Our target was ribosome-binding factor A from Helicobacter pylori, a protein that helps the small ribosomal subunit mature. The site was a face of beta strands, bordered by loops and helices.

Target sequence: MNAHKERLESNLLELLQEALASLNDGELNSLSVTKVECSKGKHHAYVFVLSSDHKILSKLKKAEGLIRQFVLQASGWFKCPKLSFVLDNSLEKQLRLDAIFNEIAKGKGND

Starting nanobody: QVQLVESGGGLVQAGGSLRLSCAASRSDVYLIGMGWYRQAPGKQRELVADIHIDGSTDYADSVKGRFTIARDNAKNTAYLQMNSLKPEDTAVYYCNATDRDRPREDLWGQGTQVTVSS

Modelled complex:
Amino acid sequence: MNAHKERLESNLLELLQEALASLNDGELNSLSVTKVECSKGKHHAYVFVLSSDHKILSKLKKAEGLIRQFVLQASGWFKCPKLSFVLDNSLEKQLRLDAIFNEIAKGKGND
Amino acid sequence: QVQLVESGGGLVQAGGSLRLSCAASRSDVYLIGMGWYRQAPGKQRELVADIHIDGSTDYADSVKGRFTIARDNAKNTAYLQMNSLKPEDTAVYYCNATDRDRPREDLWGQGTQVTVSS
């Protein structure tokens, strides 16, 4: 059930990272795709990109057609979902993980 | 905890109209998608309409031109205007939303019955 969706999302993430890297735009070709979440009908996908610059979203939207075309060509798939790009909050998540890791390291060394 | 509160369902004659609403219980969530799915007895739940944070929309082929989805981001509310209703539109309509911060944990409403009589 959810395993098929997760496999699609993982495959799409890898293809999207390759698609972005292939673009002739220095801002776009250096972006990291951190997560893909497909809608329940799999007709649409939310693509999370690591950036603090909201202007990147409009550039990505303009490039959506090229990005989807790359995905279709590289994968051989019959369809690629429509894409909505979203800024990722994984920096906040990473800071929380770093804090947890530091507490574990302190516990082993300080007590 | 976020709840989706649905309203607007009911019984209507063929050719009539209904307007569904779906509001999130909290204003401090960032919803990147909202929409409706429907399920008739013995059938799988199917997409009716979605609207996304970037303004893009998706519609099932069977409702294109008759249904219109819109959202009010300030109120975390979506609306589905259903015109020219047909008996085959009869189903339970479920609101769905996607939270940016928990996108795998989609939010679902309780469902509202729409019945279209001939």

Numbering runs sequentially along each chain, without an antibody scheme. Edited residues are always the binder's, and the partners they touch are the target's. Every structure and binding outcome here was a computer prediction, with nothing measured. Each mutant was made from, and compared with, the baseline, our best design up to that point.

## Thr57Leu and Pro103Met

We began in CDR2, where Thr57 grazed Lys82, and CDR3, where Pro103 rested on Lys35, Glu37 and Phe48. With leucine and methionine there, the mutant was expected to be a much weaker binder. It had no reliable pose. Losing proline may have loosened the loop, though either edit could be responsible.

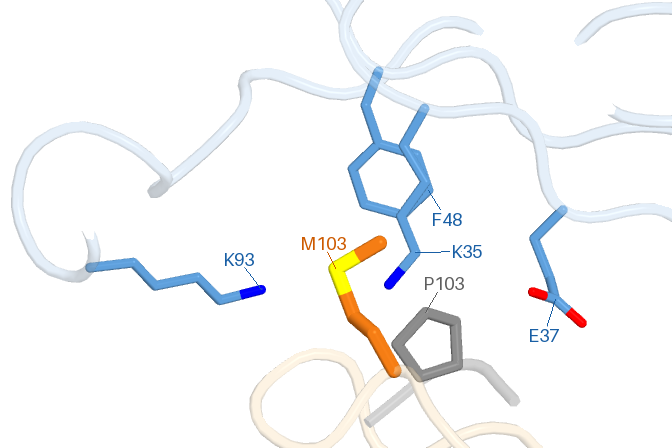
Pro103Met overlaid on the earlier pose near Lys35, Glu37 and Phe48, with the old side chain gray, the new orange and target residues blue. Only one of the repeated predictions is pictured each time, with dashes for its possible hydrogen bonds; the text follows the consensus of the predictions, so the two can differ.

## Ile32Met and Arg100Tyr

Ile32, in CDR1, lay against Tyr46 and Val86 and made a backbone hydrogen bond to Tyr46. Arg100, in CDR3, leaned on Val86. This pair was expected to give a stronger binder, and became the baseline.

Met32 reached Phe48 as well, and the backbone bond to Tyr46 now came from binder Gly33. Tyr100 packed against Phe48, Val86 and Glu92, and hydrogen bonded to the backbone of Leu87 and Asn89. A greasy ring with a polar tip plausibly suited this patch, but the two edits share the credit.

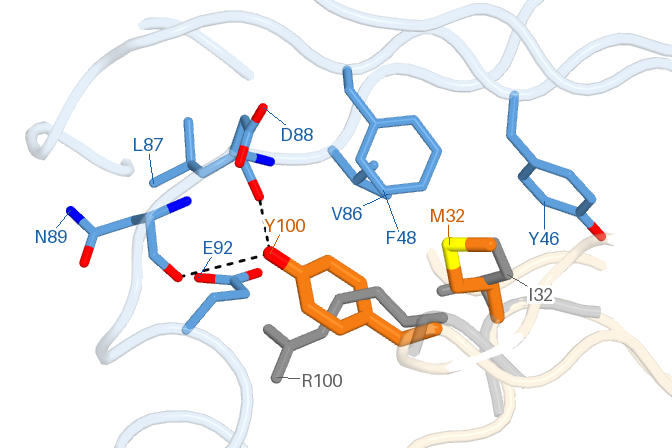
Arg100Tyr and Ile32Met near Tyr46, Phe48, Val86, Leu87 and Asn89, with the old binder overlaid on the new pose.

## Val29Ile and Tyr100Gln

Val29, in CDR1, only brushed Leu97, while Tyr100 held the contacts we just saw. We got what was expected to be a far weaker binder, with no convincing placement. Glutamine can hydrogen bond, but probably could not replace the ring's packing.

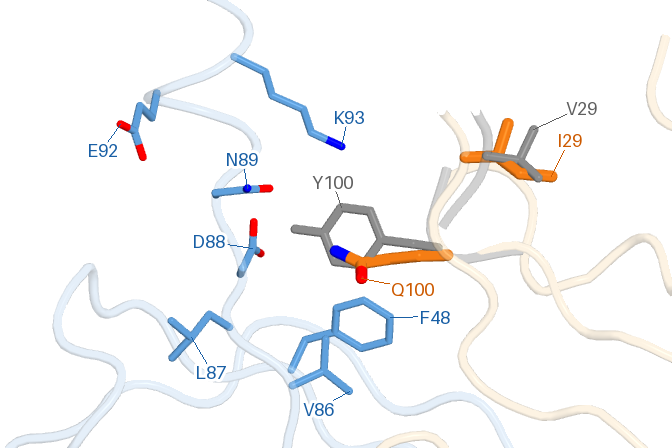
Tyr100Gln and Val29Ile with Phe48, Val86, Glu92 and Lys93.

## Thr98Val and Arg104Lys

In CDR3, Thr98 sat against Tyr46, and Arg104 formed salt bridges with Glu6 and Glu9. The mutant was expected to be a comparable binder, and the baseline stayed. Valine, shaped like threonine, kept the Tyr46 contact. Lysine paired with Glu9 and Glu37 but approached the positive Lys5, so gains and losses may have cancelled.

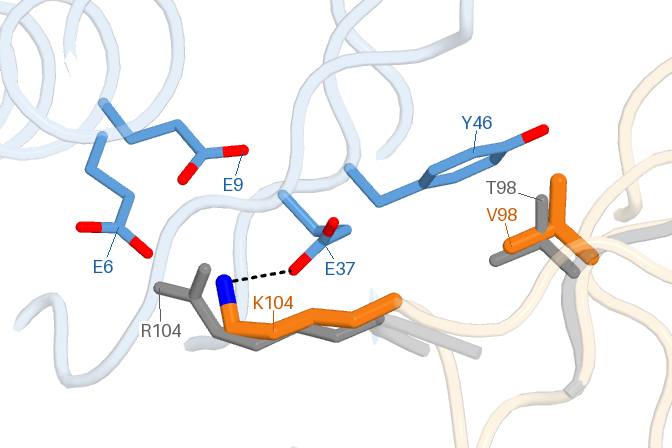
Arg104Lys and Thr98Val with Glu6, Glu9, Glu37 and Tyr46.

## Ser27Thr and Tyr100Asn

Ser27, in CDR1, scarcely met Leu97, whereas Tyr100 stretched across Phe48 and Val86. A much weaker binder was expected, and no dependable pose emerged. Asparagine was probably too short to cover that patch and reach the backbone beyond.

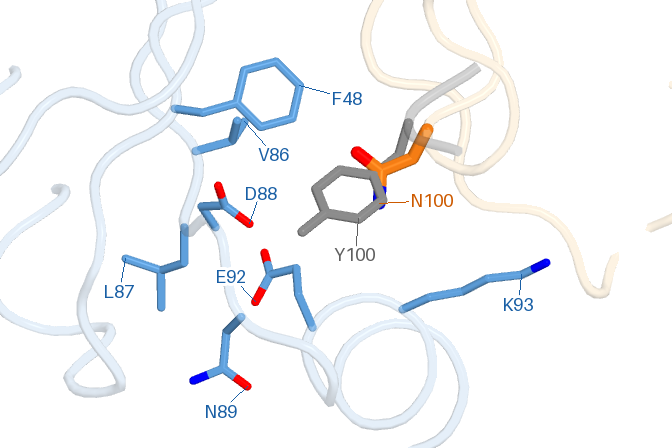
Tyr100Asn overlaid on the earlier pose near Phe48, Val86, Leu87 and Asn89.

## Tyr100Trp and Pro103Glu

Here Tyr100, on its hydrophobic patch, grew larger, and Pro103, now touching Glu37, became acidic. The mutant was expected to be a far weaker binder and found no settled position. Tryptophan may have been too bulky, or glutamate may have repelled Glu37.

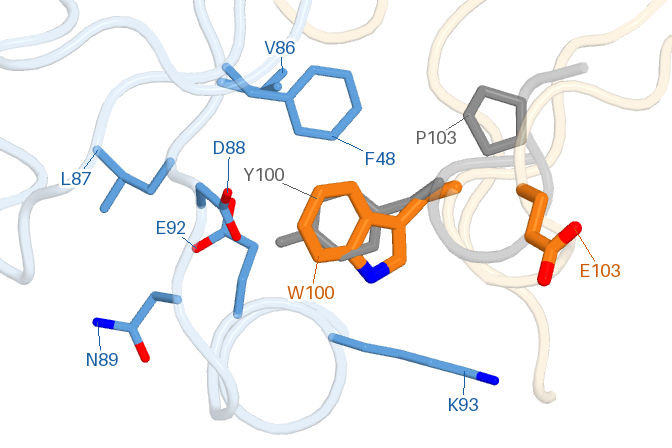
Tyr100Trp and Pro103Glu overlaid on the earlier pose near Phe48, Val86 and Glu92.

## Tyr30Phe and Asp58Ser

Tyr30, in CDR1, lay along Glu92, Lys93 and Arg96 of a helix, hydrogen bonding to Glu92. Asp58, in CDR2, touched His43 and paired with Lys82. These edits were expected to make a much weaker binder, with no trustworthy pose. Removing a hydroxyl and a charge probably cost two polar links at once.

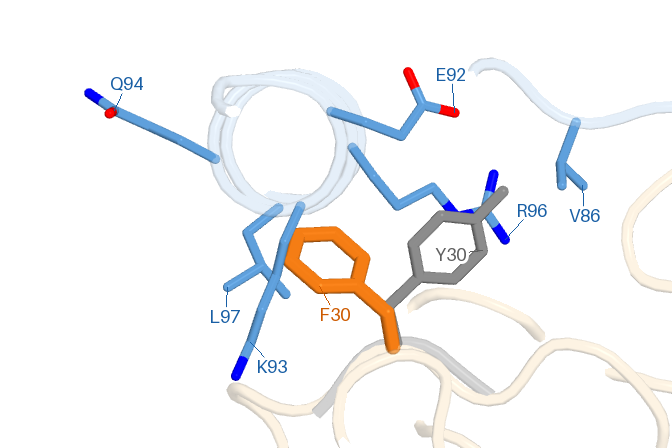
Tyr30Phe overlaid on the earlier pose near Glu92, Lys93 and Arg96.

## Tyr30Leu and His52Tyr

Tyr30 again came from that helix contact, while His52, in CDR2, nestled against His44 and Tyr46 and hydrogen bonded to the latter. The expectation was a far weaker binder. The model could not place it firmly. Leucine offers no hydroxyl, and tyrosine may have overfilled histidine's space.

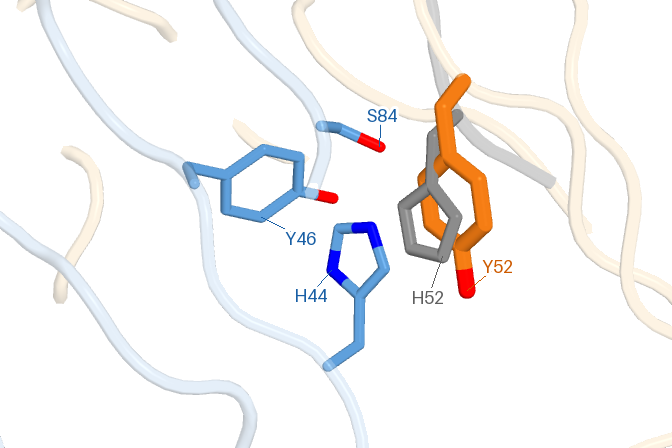
His52Tyr with His44, Tyr46 and Ser84.

## Met32Ile and Asp106Ser

Met32 covered Tyr46, Phe48 and Val86, and Asp106, in CDR3, by now only skimmed Lys40. The mutant was expected to be a stronger binder, so we carried both edits forward.

The restored isoleucine kept all three partners, and serine made no lasting contact. Binder Pro103 regained Phe48, which it had left when Met32 and Tyr100 arrived, while Gly33 lost its backbone bond. These small shifts did not clearly explain the gain.

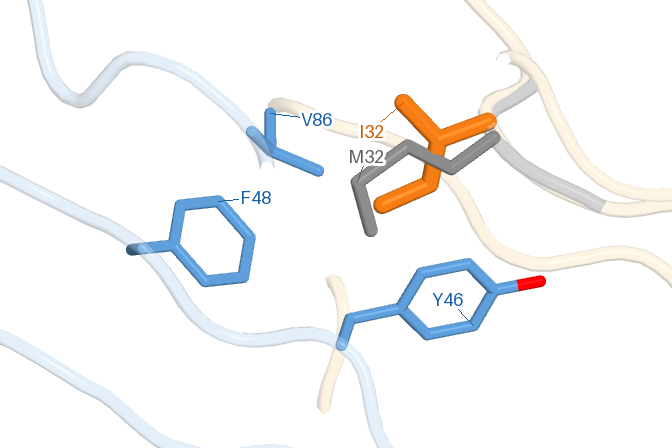
Met32Ile with Tyr46, Phe48 and Val86.

## Ile53Leu and Asp54Tyr

In CDR2, Ile53 hardly touched Val86, while Asp54 made a salt bridge with Lys61 and a hydrogen bond with Ser84. A far weaker binder was expected, without a credible pose. Tyrosine could not keep the salt bridge and may have crowded the spot.

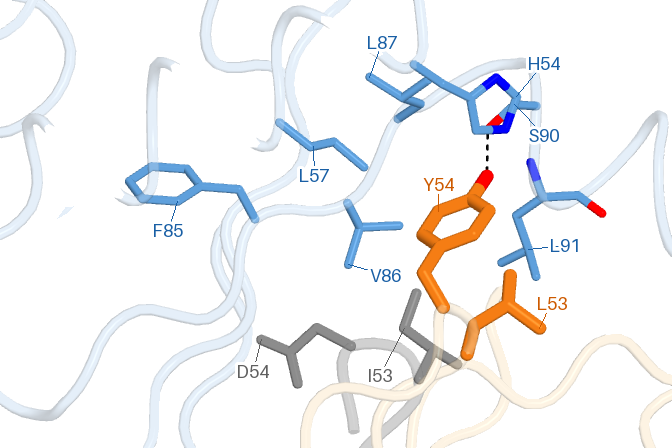
Asp54Tyr and Ile53Leu with the target's His54, Leu57, Phe85 and Val86.

## Asp28Gln and Thr98Met

Asp28, in CDR1, made a backbone hydrogen bond to Lys93, and Thr98 rested on Tyr46. This mutant was expected to be a much weaker binder.

Met98 kept Tyr46 and added Glu37, but Gln28 had no stable partner. Binder Tyr30 also stopped packing against Lys93, and Asp54 against Ser84. The longer side chains may have nudged the binder out of register.

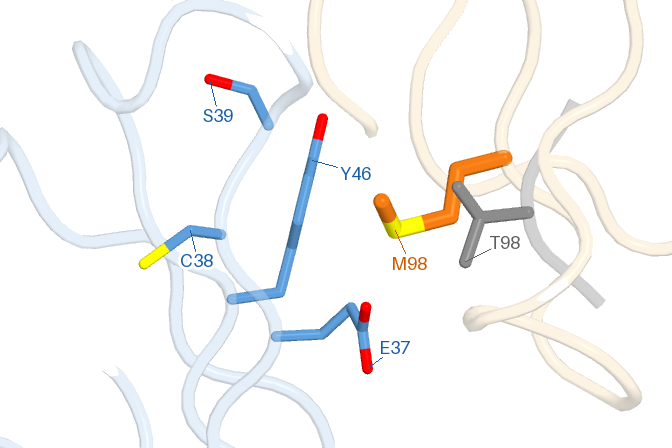
Thr98Met with Glu37, Ser39 and Tyr46.

## Gly33Pro and Tyr100Asn

Gly33, in CDR1, lightly touched Tyr46, and Tyr100 still spanned Phe48 and Val86. The pair was expected to yield a far weaker binder, and no pose was convincing. Besides the ring's loss, proline may have strained the backbone.

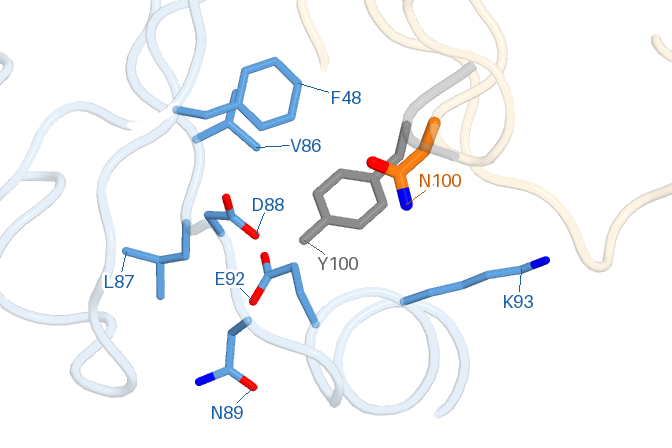
Tyr100Asn overlaid on the earlier pose near Phe48, Val86 and Glu92.

## His52Phe and Thr57Asp

His52 met His44 and hydrogen bonded to Tyr46, while Thr57 lay just within reach of Lys82. The mutant was expected to be a much weaker binder and lacked a reliable placement. Phenylalanine cannot make that hydrogen bond and, like tyrosine earlier, may have been too large.

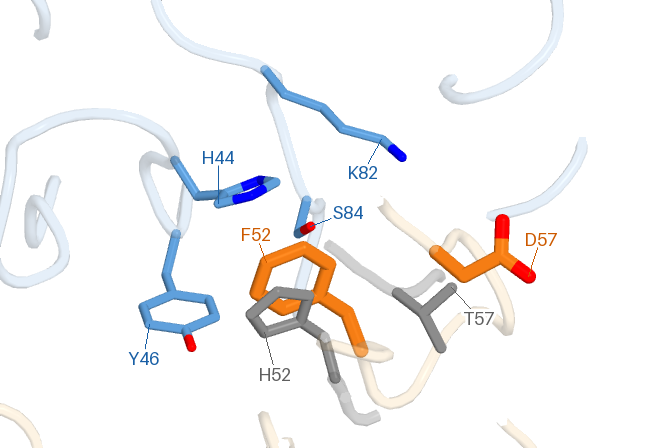
His52Phe and Thr57Asp with His44, Tyr46 and Lys82.

## Asp28Ser and Asp101Gln

Both aspartates held Lys93, Asp28 through a backbone hydrogen bond and Asp101, in CDR3, through a salt bridge. A weaker binder was expected. Ser28 lost steady contact, Gln101 only brushed Lys93, and binder Tyr30 stopped packing along the helix. The two acids had probably helped hold that positive patch.

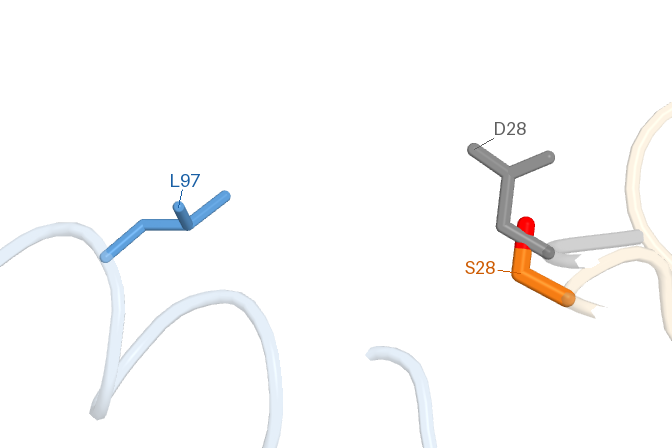
Asp28Ser with Leu97.

## Tyr30Arg and Asp101Thr

Tyr30 lay against Glu92, Lys93 and Arg96, and Asp101 paired with Lys93. This combination was expected to be a far weaker binder, with no firm pose. Adding a positive charge and removing a negative one probably suited Lys93 and Arg96 poorly.

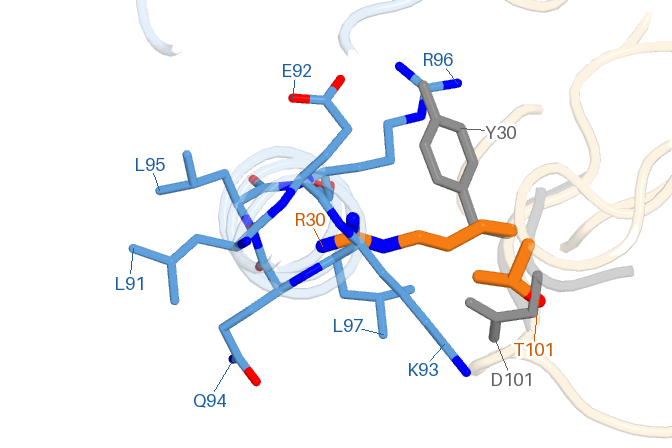
Tyr30Arg and Asp101Thr overlaid on the earlier pose near Glu92, Lys93 and Arg96.

## Val29Tyr and Asp54Glu

Val29 grazed Lys93 and Leu97, and Asp54 linked Lys61 with Ser84. The result was expected to be a much weaker binder, and its position was uncertain. Glutamate kept the charge, so its extra length may have mattered, or else the bulk at position 29.

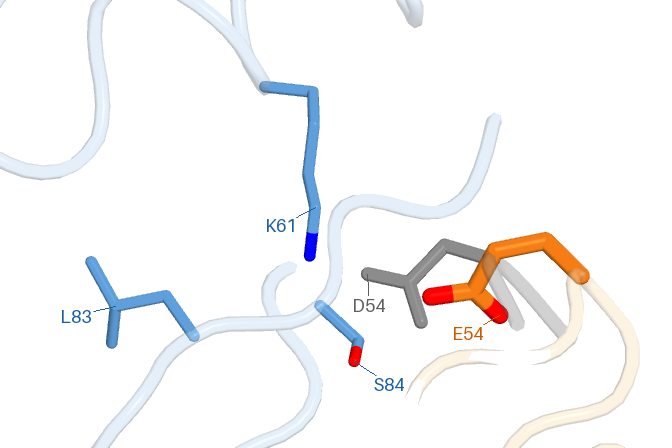
Asp54Glu overlaid on the earlier pose near Lys61 and Ser84.

## Ile32Asn and Tyr100Val

Ile32 and Tyr100 shared Phe48 and Val86, with Ile32 also on Tyr46. A far weaker binder was expected, and no dependable pose appeared. A polar amide and a short valine probably left that hydrophobic patch poorly covered.

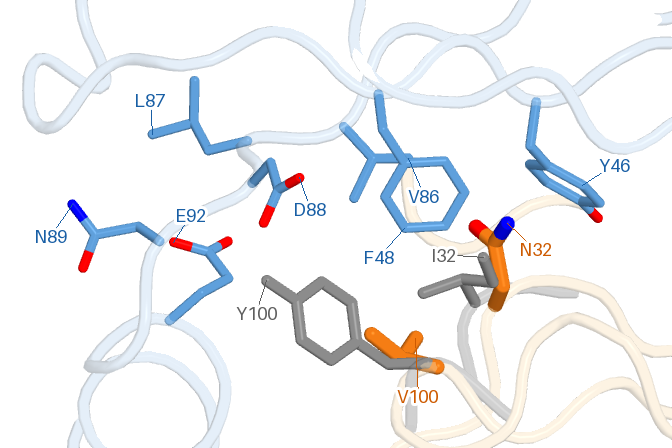
Tyr100Val and Ile32Asn overlaid on the earlier pose near Tyr46, Phe48 and Val86.

## Tyr100Phe and Pro103Glu

Tyr100 hydrogen bonded to the backbone of Leu87 and Asn89, and Pro103 touched Glu37 and Phe48. The mutant was expected to be a much weaker binder, without a trustworthy pose. Phenylalanine lacks the hydroxyl for those bonds, but glutamate beside Glu37 could equally explain the loss.

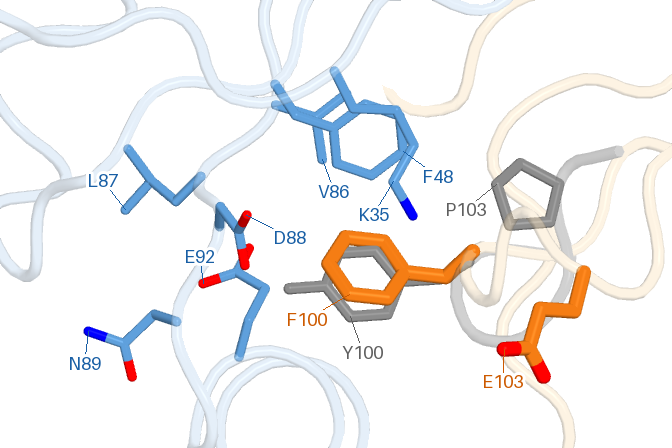
Tyr100Phe and Pro103Glu overlaid on the earlier pose near Phe48, Val86, Leu87 and Asn89.

## What the target wanted

The best design differed from the start only by Arg100Tyr and Asp106Ser. It was expected to be a much stronger binder than the start, with moderate confidence in its interface.

Final sequence: QVQLVESGGGLVQAGGSLRLSCAASRSDVYLIGMGWYRQAPGKQRELVADIHIDGSTDYADSVKGRFTIARDNAKNTAYLQMNSLKPEDTAVYYCNATDYDRPRESLWGQGTQVTVSS

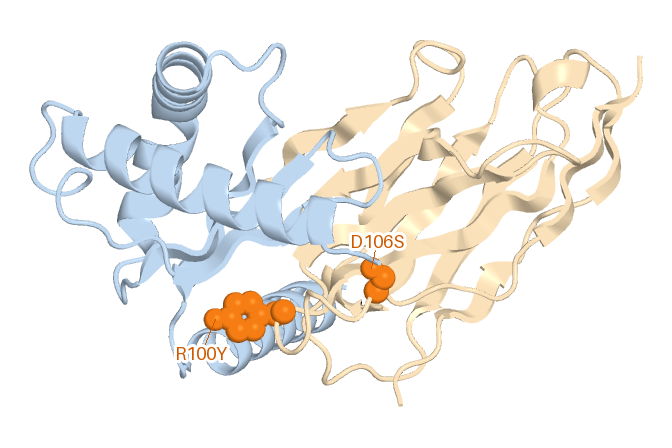
The final complex, with the target pale blue, the binder pale orange and side chains that differ from the start as orange spheres.

Because edits came in pairs, lessons about single positions remain inferences. The predictions favored covering the target's Tyr46, Phe48 and Val86 with a hydrophobic residue at binder position 32, a compact one at 98, proline at 103, and tyrosine at 100, whose tip could reach the target's backbone.

Around that centre, they favored binder His52 against the target's His44 and Tyr46, binder Tyr30 along the helix, and aspartates at 54, 58 and 101 facing the target's Lys61, Lys82 and Lys93. Binder Asp28 added a backbone bond to Lys93, while position 106 did not need its charge.

The predictions argued against stripping those contacting acids, placing like charges together, putting larger rings at 52 or 54, and shrinking or removing the ring at 100.